The starting design is an antibody Fv modelled against an XRE family transcriptional regulator from Eubacteriales. Its heavy and light chains sit together over a patch of short helices and the loops that join them.

Target sequence: MALQKNLADSMAAIRTERKKSLSEFAEELSISRSSLQDILKGKSNPTLSTVELIAKQLEVDPLMLLSCSKSEMHATVYLAHLLDWFQQLSIEQQQEFAAAVDTLFAILIGHKKEGKL

Starting design: VH: EVQLVQSGPELKKPGASVKVSCKASGYTFTSKGLNWVRQAPGQGLEWMGWIHVGTGAITYADDFKGRFVFSLDTSVSTAYLQISSLKAEDTAVYYCERTGSFDNWGQGTLVTVSS VL: DIQVTQSPSSLSASVGDRVTITCITSTDIKYFLNWYQQKPGKVPKLLISGADTLQPGVPSRFSGSGSGTDFTLTISSLQPEDVATYYCLQNNEDPDTFGQGTKVEIK

A model of the two together, with the target as the first chain:
Amino acid sequence: MALQKNLADSMAAIRTERKKSLSEFAEELSISRSSLQDILKGKSNPTLSTVELIAKQLEVDPLMLLSCSKSEMHATVYLAHLLDWFQQLSIEQQQEFAAAVDTLFAILIGHKKEGKL
Amino acid sequence: EVQLVQSGPELKKPGASVKVSCKASGYTFTSKGLNWVRQAPGQGLEWMGWIHVGTGAITYADDFKGRFVFSLDTSVSTAYLQISSLKAEDTAVYYCERTGSFDNWGQGTLVTVSS
Amino acid sequence: DIQVTQSPSSLSASVGDRVTITCITSTDIKYFLNWYQQKPGKVPKLLISGADTLQPGVPSRFSGSGSGTDFTLTISSLQPEDVATYYCLQNNEDPDTFGQGTKVEIK
Repeated sequence: MALQKNLADSMAAIRTERKKSLSEFAEELSISRSSLQDILKGKSNPTLSTVELIAKQLEVDPLMLLSCSKSEMHATVYLAHLLDWFQQLSIEQQQEFAAAVDTLFAILIGHKKEGKL
Repeated sequence: EVQLVQSGPELKKPGASVKVSCKASGYTFTSKGLNWVRQAPGQGLEWMGWIHVGTGAITYADDFKGRFVFSLDTSVSTAYLQISSLKAEDTAVYYCERTGSFDNWGQGTLVTVSS
Repeated sequence: DIQVTQSPSSLSASVGDRVTITCITSTDIKYFLNWYQQKPGKVPKLLISGADTLQPGVPSRFSGSGSGTDFTLTISSLQPEDVATYYCLQNNEDPDTFGQGTKVEIK
């Protein structure tokens, strides 16, 4: 279950970075030791409300907890941020950005056709 | 100043019950959990379990599931350890200890079980 | 349950000696190991938290090191007041687990 694994890995990384024992982290999150251990082992399927409570107590974005593992960082969060920023651009700037992206893909496709890549 | 003050020594016969108290002061009682730790005479430390004072959630170590019961009275900032059907091997000092990087131990309560 | 094996079970050393106590765990516990000192007739006292974090008021001759499965408490220059039993505790996984203890004496 990818979301359960992502939650487990994100919470384990935060716990390690903050140097919290199992009991200390359970207290911080206002959950039981058994619930926390099940989450950390990827064995729990908590409700969205539970994930939001955990995120609130950790002072992090709930989507950050669900989006990727420590070792499998995806660009999804960065792309979502870029999309928010992109939507704030004028239509002319959006068109310039899209054209630049098209140019980069054309360069890459050209190298692939030559068999250099 | 954080303090954990435990009830005094107990002398009991096998089959009786005992209730050890641990009164907390100097902090918000519901903000931190408590550990219970046992030490038999001449022996090492043994973790008995933990209670989340804010939620009332309890974890017992396997050897302490059954006759050992943790409880709370938040109105007087006190945690309790109750031991039923006392056995001679329950003879030990029982400590309460506040969870976390804060090092606060109760003074210990000697429970002696003898015929 | 995580096994915590503490060694040696006892040692005797002279004042000024470097003393090393080890704890080995059956699984990776990251940094989540504490060191406690218990002097005869006294309650336990936390010396080191998180494998290497010296607690306020603890003399600097005490240090902790290690991560994963191998951990060490070091007393750089043993003093008479260091006569005690030392315990490690893993608090990474339920249940918390103490080592068996190391009794330190002066020759």

All structures here are computed, and each effect comes from comparing how predicted interfaces are rated, with nothing measured. Binder residues carry the prefix H: or L: for the heavy or light chain, target residues carry none, and numbering runs sequentially along each chain.

The heavy chain surrounds the target's E27, which takes hydrogen bonds from H:W50, H:T99 and the backbone of H:G33. The target's R33 lies between the chains, resting against H:W47, H:W50 and H:T59 and forming salt bridges with L:D94 and L:D96. Nearby, L:E93 pairs with K41, while L:Y31 touches T16 and L:F32 covers R15 and the loop from K19 to S21. Each step is made from, and compared with, the best design so far, called the reference.

The first step combines H:G33A and H:T59N, and predicted affinity falls sharply. In the reference, the H:G33 backbone bonds to E27 and H:T59 lies against R33. The variant cannot be placed reliably on the target, so its contacts are unknown. A methyl group at H:33 may crowd E27, but either mutation could be responsible, and neither is kept.

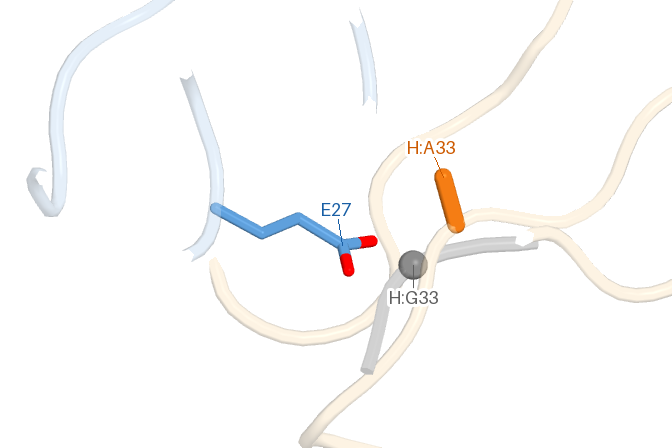
H:G33A beside E27, with the old side chain in gray, the new one in orange and target residues in blue. These views use one predicted model apiece and draw its polar contacts as dashes; the text counts only contacts that most of the models share.

H:T99H with L:D94Y is predicted to weaken binding greatly. The threonine bonds to E27 and packs against S23 and E24, while the aspartate pairs with R33. No dependable pose emerges for the variant. Both replacements are bulkier, and tyrosine cannot supply the negative charge that complements arginine, which plausibly contributes. The reference stands.

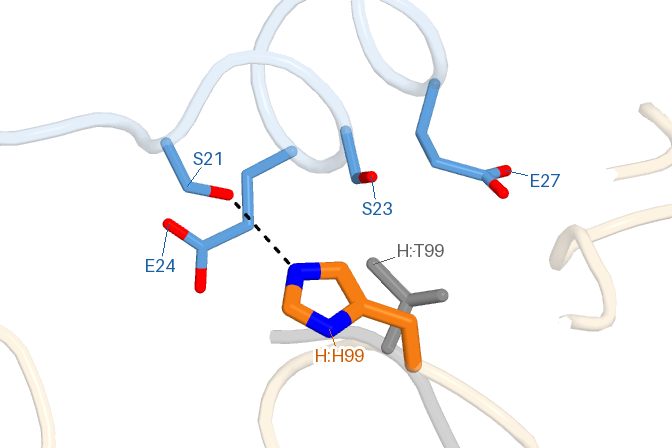
H:T99H with the target's S21, S23, E24 and E27.

With H:T59V and H:G100P, the design is predicted to bind far worse, and the pair is dropped. Valine keeps the shape of threonine beside R33 but lacks its hydroxyl. H:G100 only grazes E24, yet proline there could restrict the CDR-H3 backbone next to H:T99. These remain conjectures, because the variant's placement is uncertain.

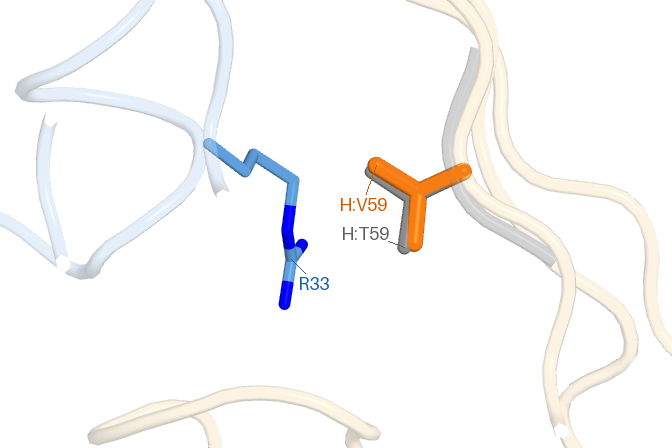
H:T59V next to R33.

The next step introduces H:W50L, H:T59Y, H:G100H and L:E93Y, and predicted affinity decreases steeply. Leucine removes the indole that spans S23, E27 and R33 and donates a hydrogen bond to E27. Tyrosine at L:93 removes the charge facing K41. Without a trustworthy pose the loss cannot be divided among the mutations, and all are discarded.

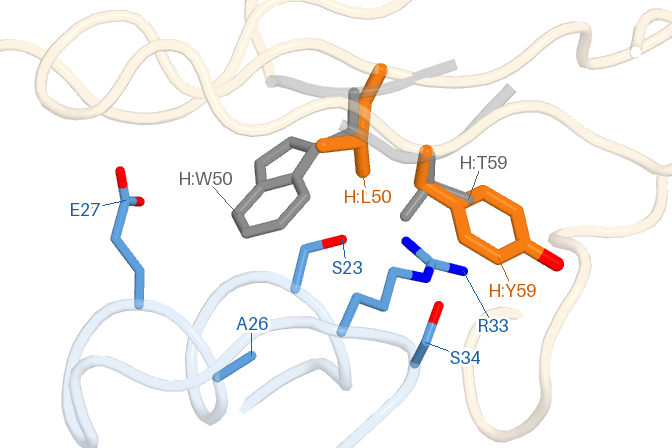
H:W50L and H:T59Y among S23, A26, E27, R33 and S34.

Together, H:T59S, L:N91A, L:E93I and L:D94P are predicted to diminish binding severely. CDR-L3 gives up acidic partners for K41 and R33, along with the asparagine lying against S21. Proline also lacks an amide hydrogen, which may matter where the L:D94 backbone bonds to Q37. The variant finds no clear position, and the starting design remains the reference.

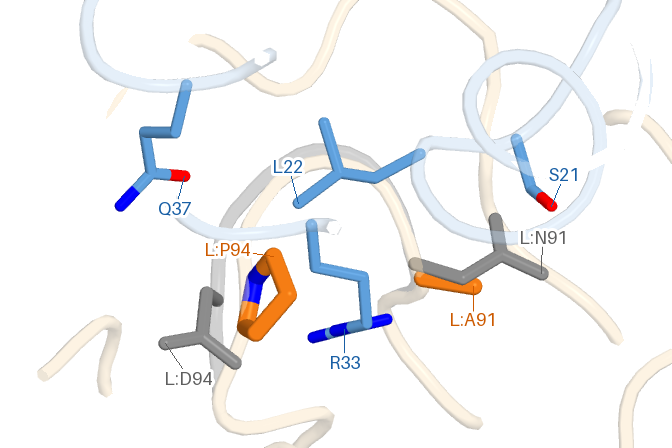
L:D94P and L:N91A, laid onto the earlier design's pose, with S21, L22, R33 and Q37.

Pairing H:T55I with L:D94K makes predicted affinity fall a long way. H:T55 originally rests on S30, and L:D94 pairs with R33. The new contacts cannot be established, but lysine would bring a positive charge up to the arginine, so repulsion is a reasonable suspicion. Neither mutation is retained.

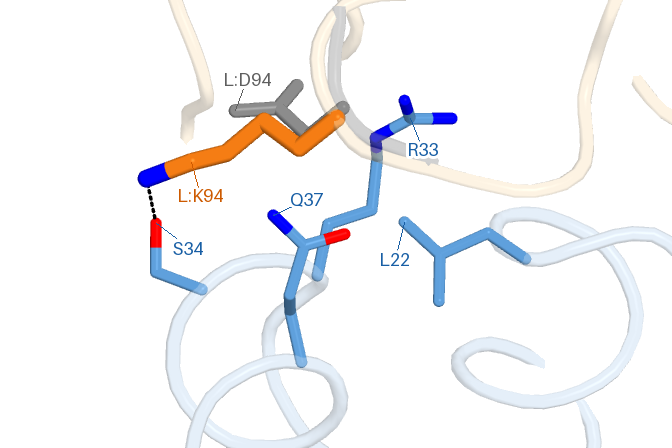
L:D94K near L22, R33, S34 and Q37.

After H:H52N and L:D94E, predicted affinity decreases, leaving the reference unchanged. Glutamate preserves the salt bridge to R33 and the backbone bond to Q37. Asparagine at H:52 still brushes A26 and E27 but loses the histidine's faint contact with S30 and I31. Such small differences do not clearly explain the result.

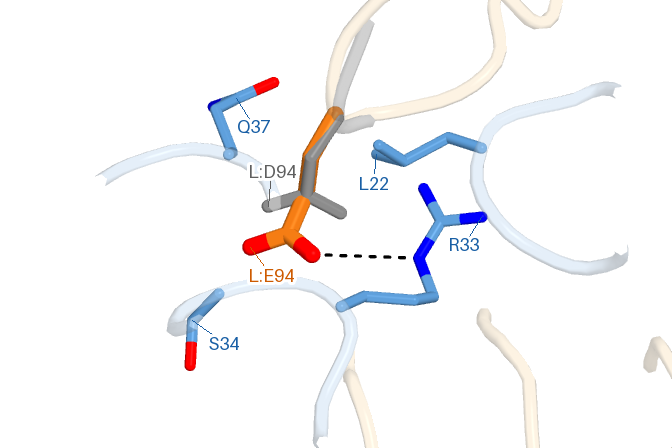
L:D94E near L22, R33, S34 and Q37.

H:A57S with L:Y31N is predicted to strengthen binding. Serine sits against S32 as alanine did. Asparagine trades the tyrosine's packing on T16 for light contact with T16 and K19, and a salt bridge appears between L:D52 and K19. The smaller side chain may let that pair meet, although its effect is not isolated. Both mutations enter the reference.

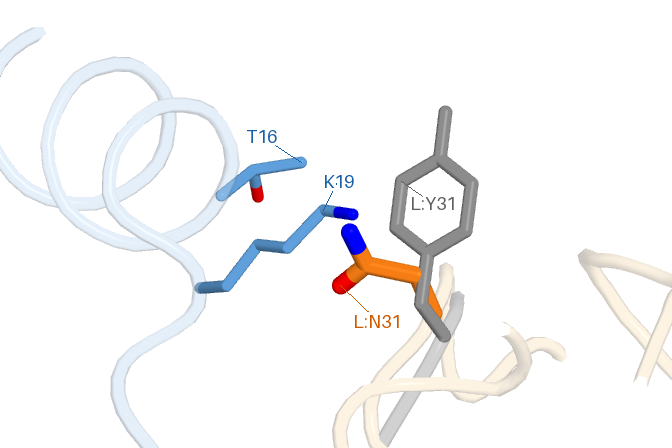
L:Y31N beside T16 and K19.

On this background, H:G33R and H:H52N are predicted to weaken binding drastically, and neither is carried forward. H:G33 approaches E27 closely enough to bond through its backbone, so arginine may find no room despite its complementary charge. This would fit the earlier alanine variant, but there is no reliable structure to confirm it, and H:52 changes too.

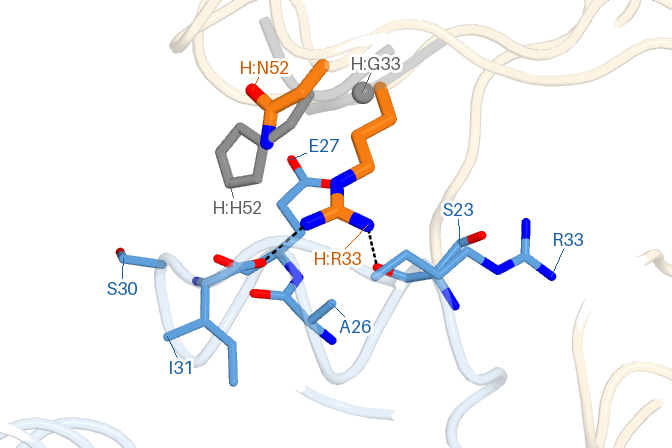
H:G33R and H:H52N with S23, A26, E27, S30, I31 and R33.

The following step makes H:H52Y, H:G100E, L:N31F and L:D52A, and predicted affinity rises. Tyrosine packs against E27, which histidine only skimmed, and phenylalanine settles onto T16 and K19. H:E100 stays marginal to E24. The salt bridge from L:52 to K19 disappears, as does the packing of H:T99 against S23, E24 and E27. The new aromatic contacts may outweigh these losses, and the whole set passes into the reference.

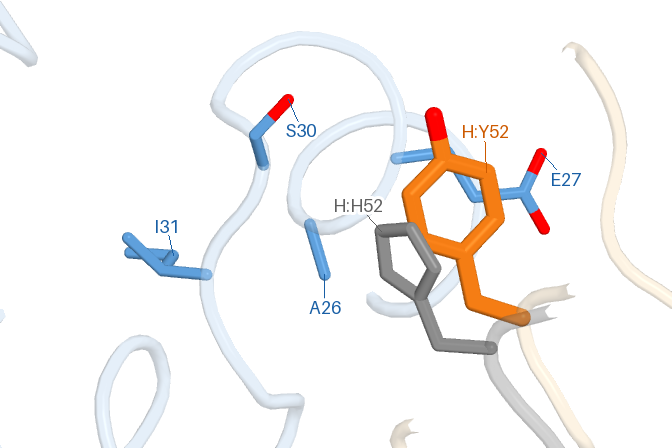
H:H52Y with A26, E27, S30 and I31.

With H:Y52L and H:T59Y, the design is predicted to bind much worse and is set aside. Leucine removes the ring lying on E27, while tyrosine adds bulk where H:T59 now only grazes R33. The pose is too uncertain to show whether lost packing or crowding is involved.

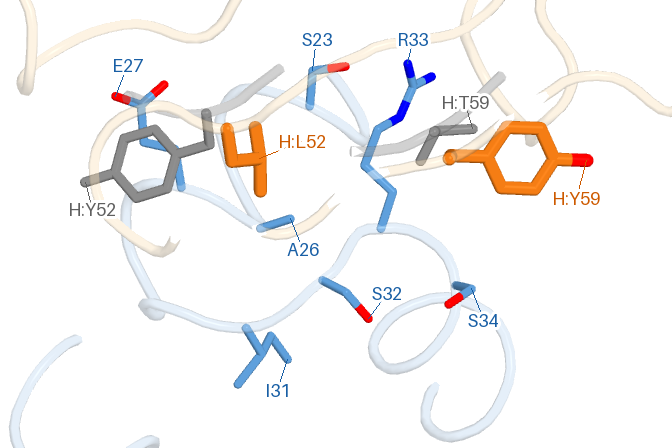
H:Y52L and H:T59Y amid target residues including E27, S32 and R33.

L:F32L and L:N91H together are predicted to diminish binding greatly. Phenylalanine lies across R15, K19, K20 and S21, whereas leucine scarcely reaches them. Histidine at L:91 keeps the contact with S21 and the backbone bond to L22. Loss of the broad ring is therefore the likelier cause, and relief of the like-charge contact between L:K30 and R15 does not rescue the variant. The reference holds.

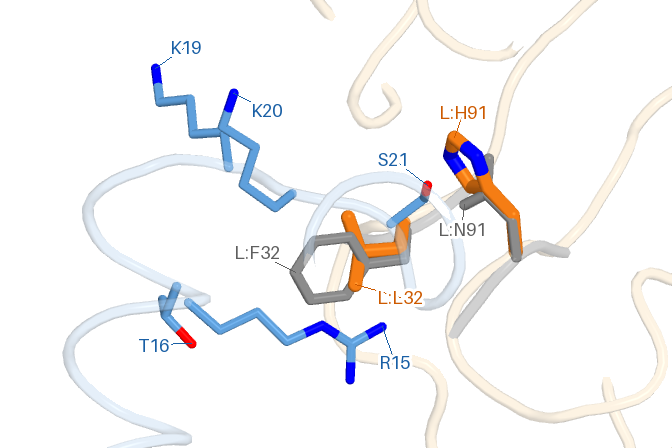
L:F32L and L:N91H with R15, T16, K19, K20 and S21.

When H:E100G restores the glycine and L:F31I accompanies it, predicted affinity increases. Isoleucine maintains the packing on T16 and K19, L:F32 gains contact with T16, and H:T99 packs against E27 again. Removing an acid near E24 may help, as may a more compact neighbor for L:F32. This variant becomes the reference.

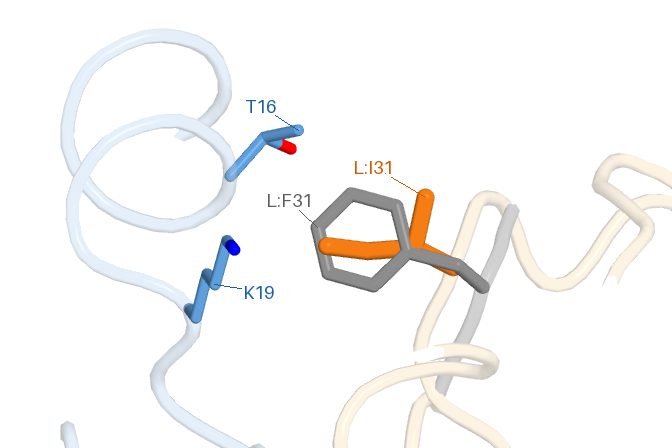
L:F31I beside T16 and K19.

H:Y52N with L:I31D makes predicted affinity fall, and both are rejected. Asparagine hardly reaches E27, and aspartate leaves T16 and only skirts K19, forming no salt bridge. E27 also loses its hydrogen bonds from H:W50 and H:T99, suggesting that packing by one or both replaced residues helps hold this network in place.

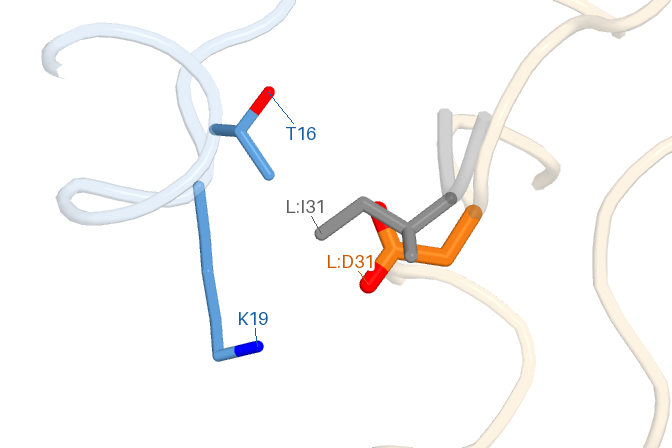
L:I31D beside T16 and K19.

Combining H:W50F and L:E93F is predicted to weaken binding substantially. H:F50 still meets S23, E27 and R33, but loses its packing on A26 and, lacking the indole nitrogen, the hydrogen bond to E27. L:F93 exchanges the K41 salt bridge for glancing contact with L22, R33 and Q37. A new bond from H:Y52 to the E27 backbone apparently fails to compensate, and the reference is kept.

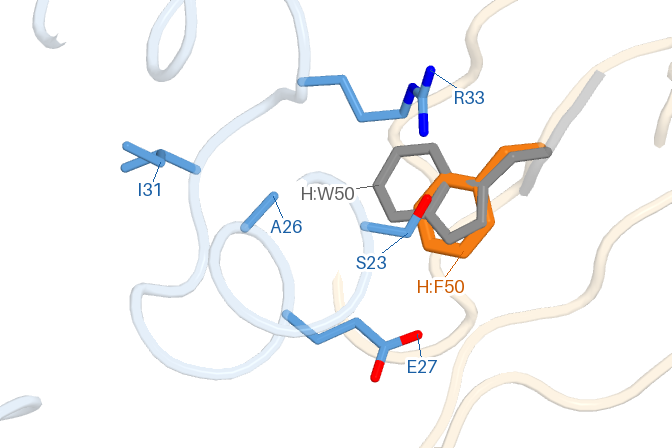
H:W50F with S23, A26, E27, I31 and R33.

The best design overall carries H:H52Y, H:A57S, L:Y31I and L:D52A. Its interface is modelled with confidence, and it is predicted to bind far better than the starting design.

Final design: VH: EVQLVQSGPELKKPGASVKVSCKASGYTFTSKGLNWVRQAPGQGLEWMGWIYVGTGSITYADDFKGRFVFSLDTSVSTAYLQISSLKAEDTAVYYCERTGSFDNWGQGTLVTVSS VL: DIQVTQSPSSLSASVGDRVTITCITSTDIKIFLNWYQQKPGKVPKLLISGAATLQPGVPSRFSGSGSGTDFTLTISSLQPEDVATYYCLQNNEDPDTFGQGTKVEIK

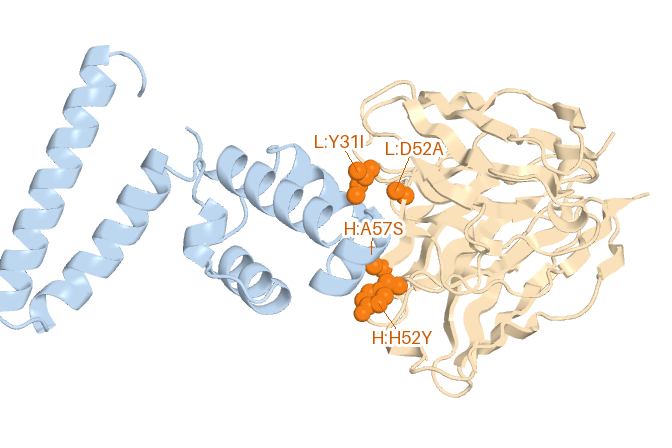
The final complex, with the target in pale blue, the binder in pale orange and side chains that differ from the start as orange spheres.

For this target, the predictions favor a binder that preserves the surroundings of E27 and R33. E27 is best served by glycine at H:33, hydrogen-bond donors at H:W50 and H:T99, and a tyrosine ring at H:52. R33 suits packing from H:W47, H:W50 and H:T59 together with aspartates at L:94 and L:96, while K41 suits glutamate at L:93. Along the stretch from R15 to L22, the favored design keeps an aromatic L:F32 and the hydrogen bonds of L:N91 and L:N92. L:31 is more tolerant, with isoleucine in the best combination.

The predictions argue against enlarging H:33, replacing H:T59, shrinking the rings at H:50, H:52 or L:32, and removing or reversing the acidic charges of CDR-L3. Because every step changes several residues, these preferences are inferred from combinations and are less certain for any single position.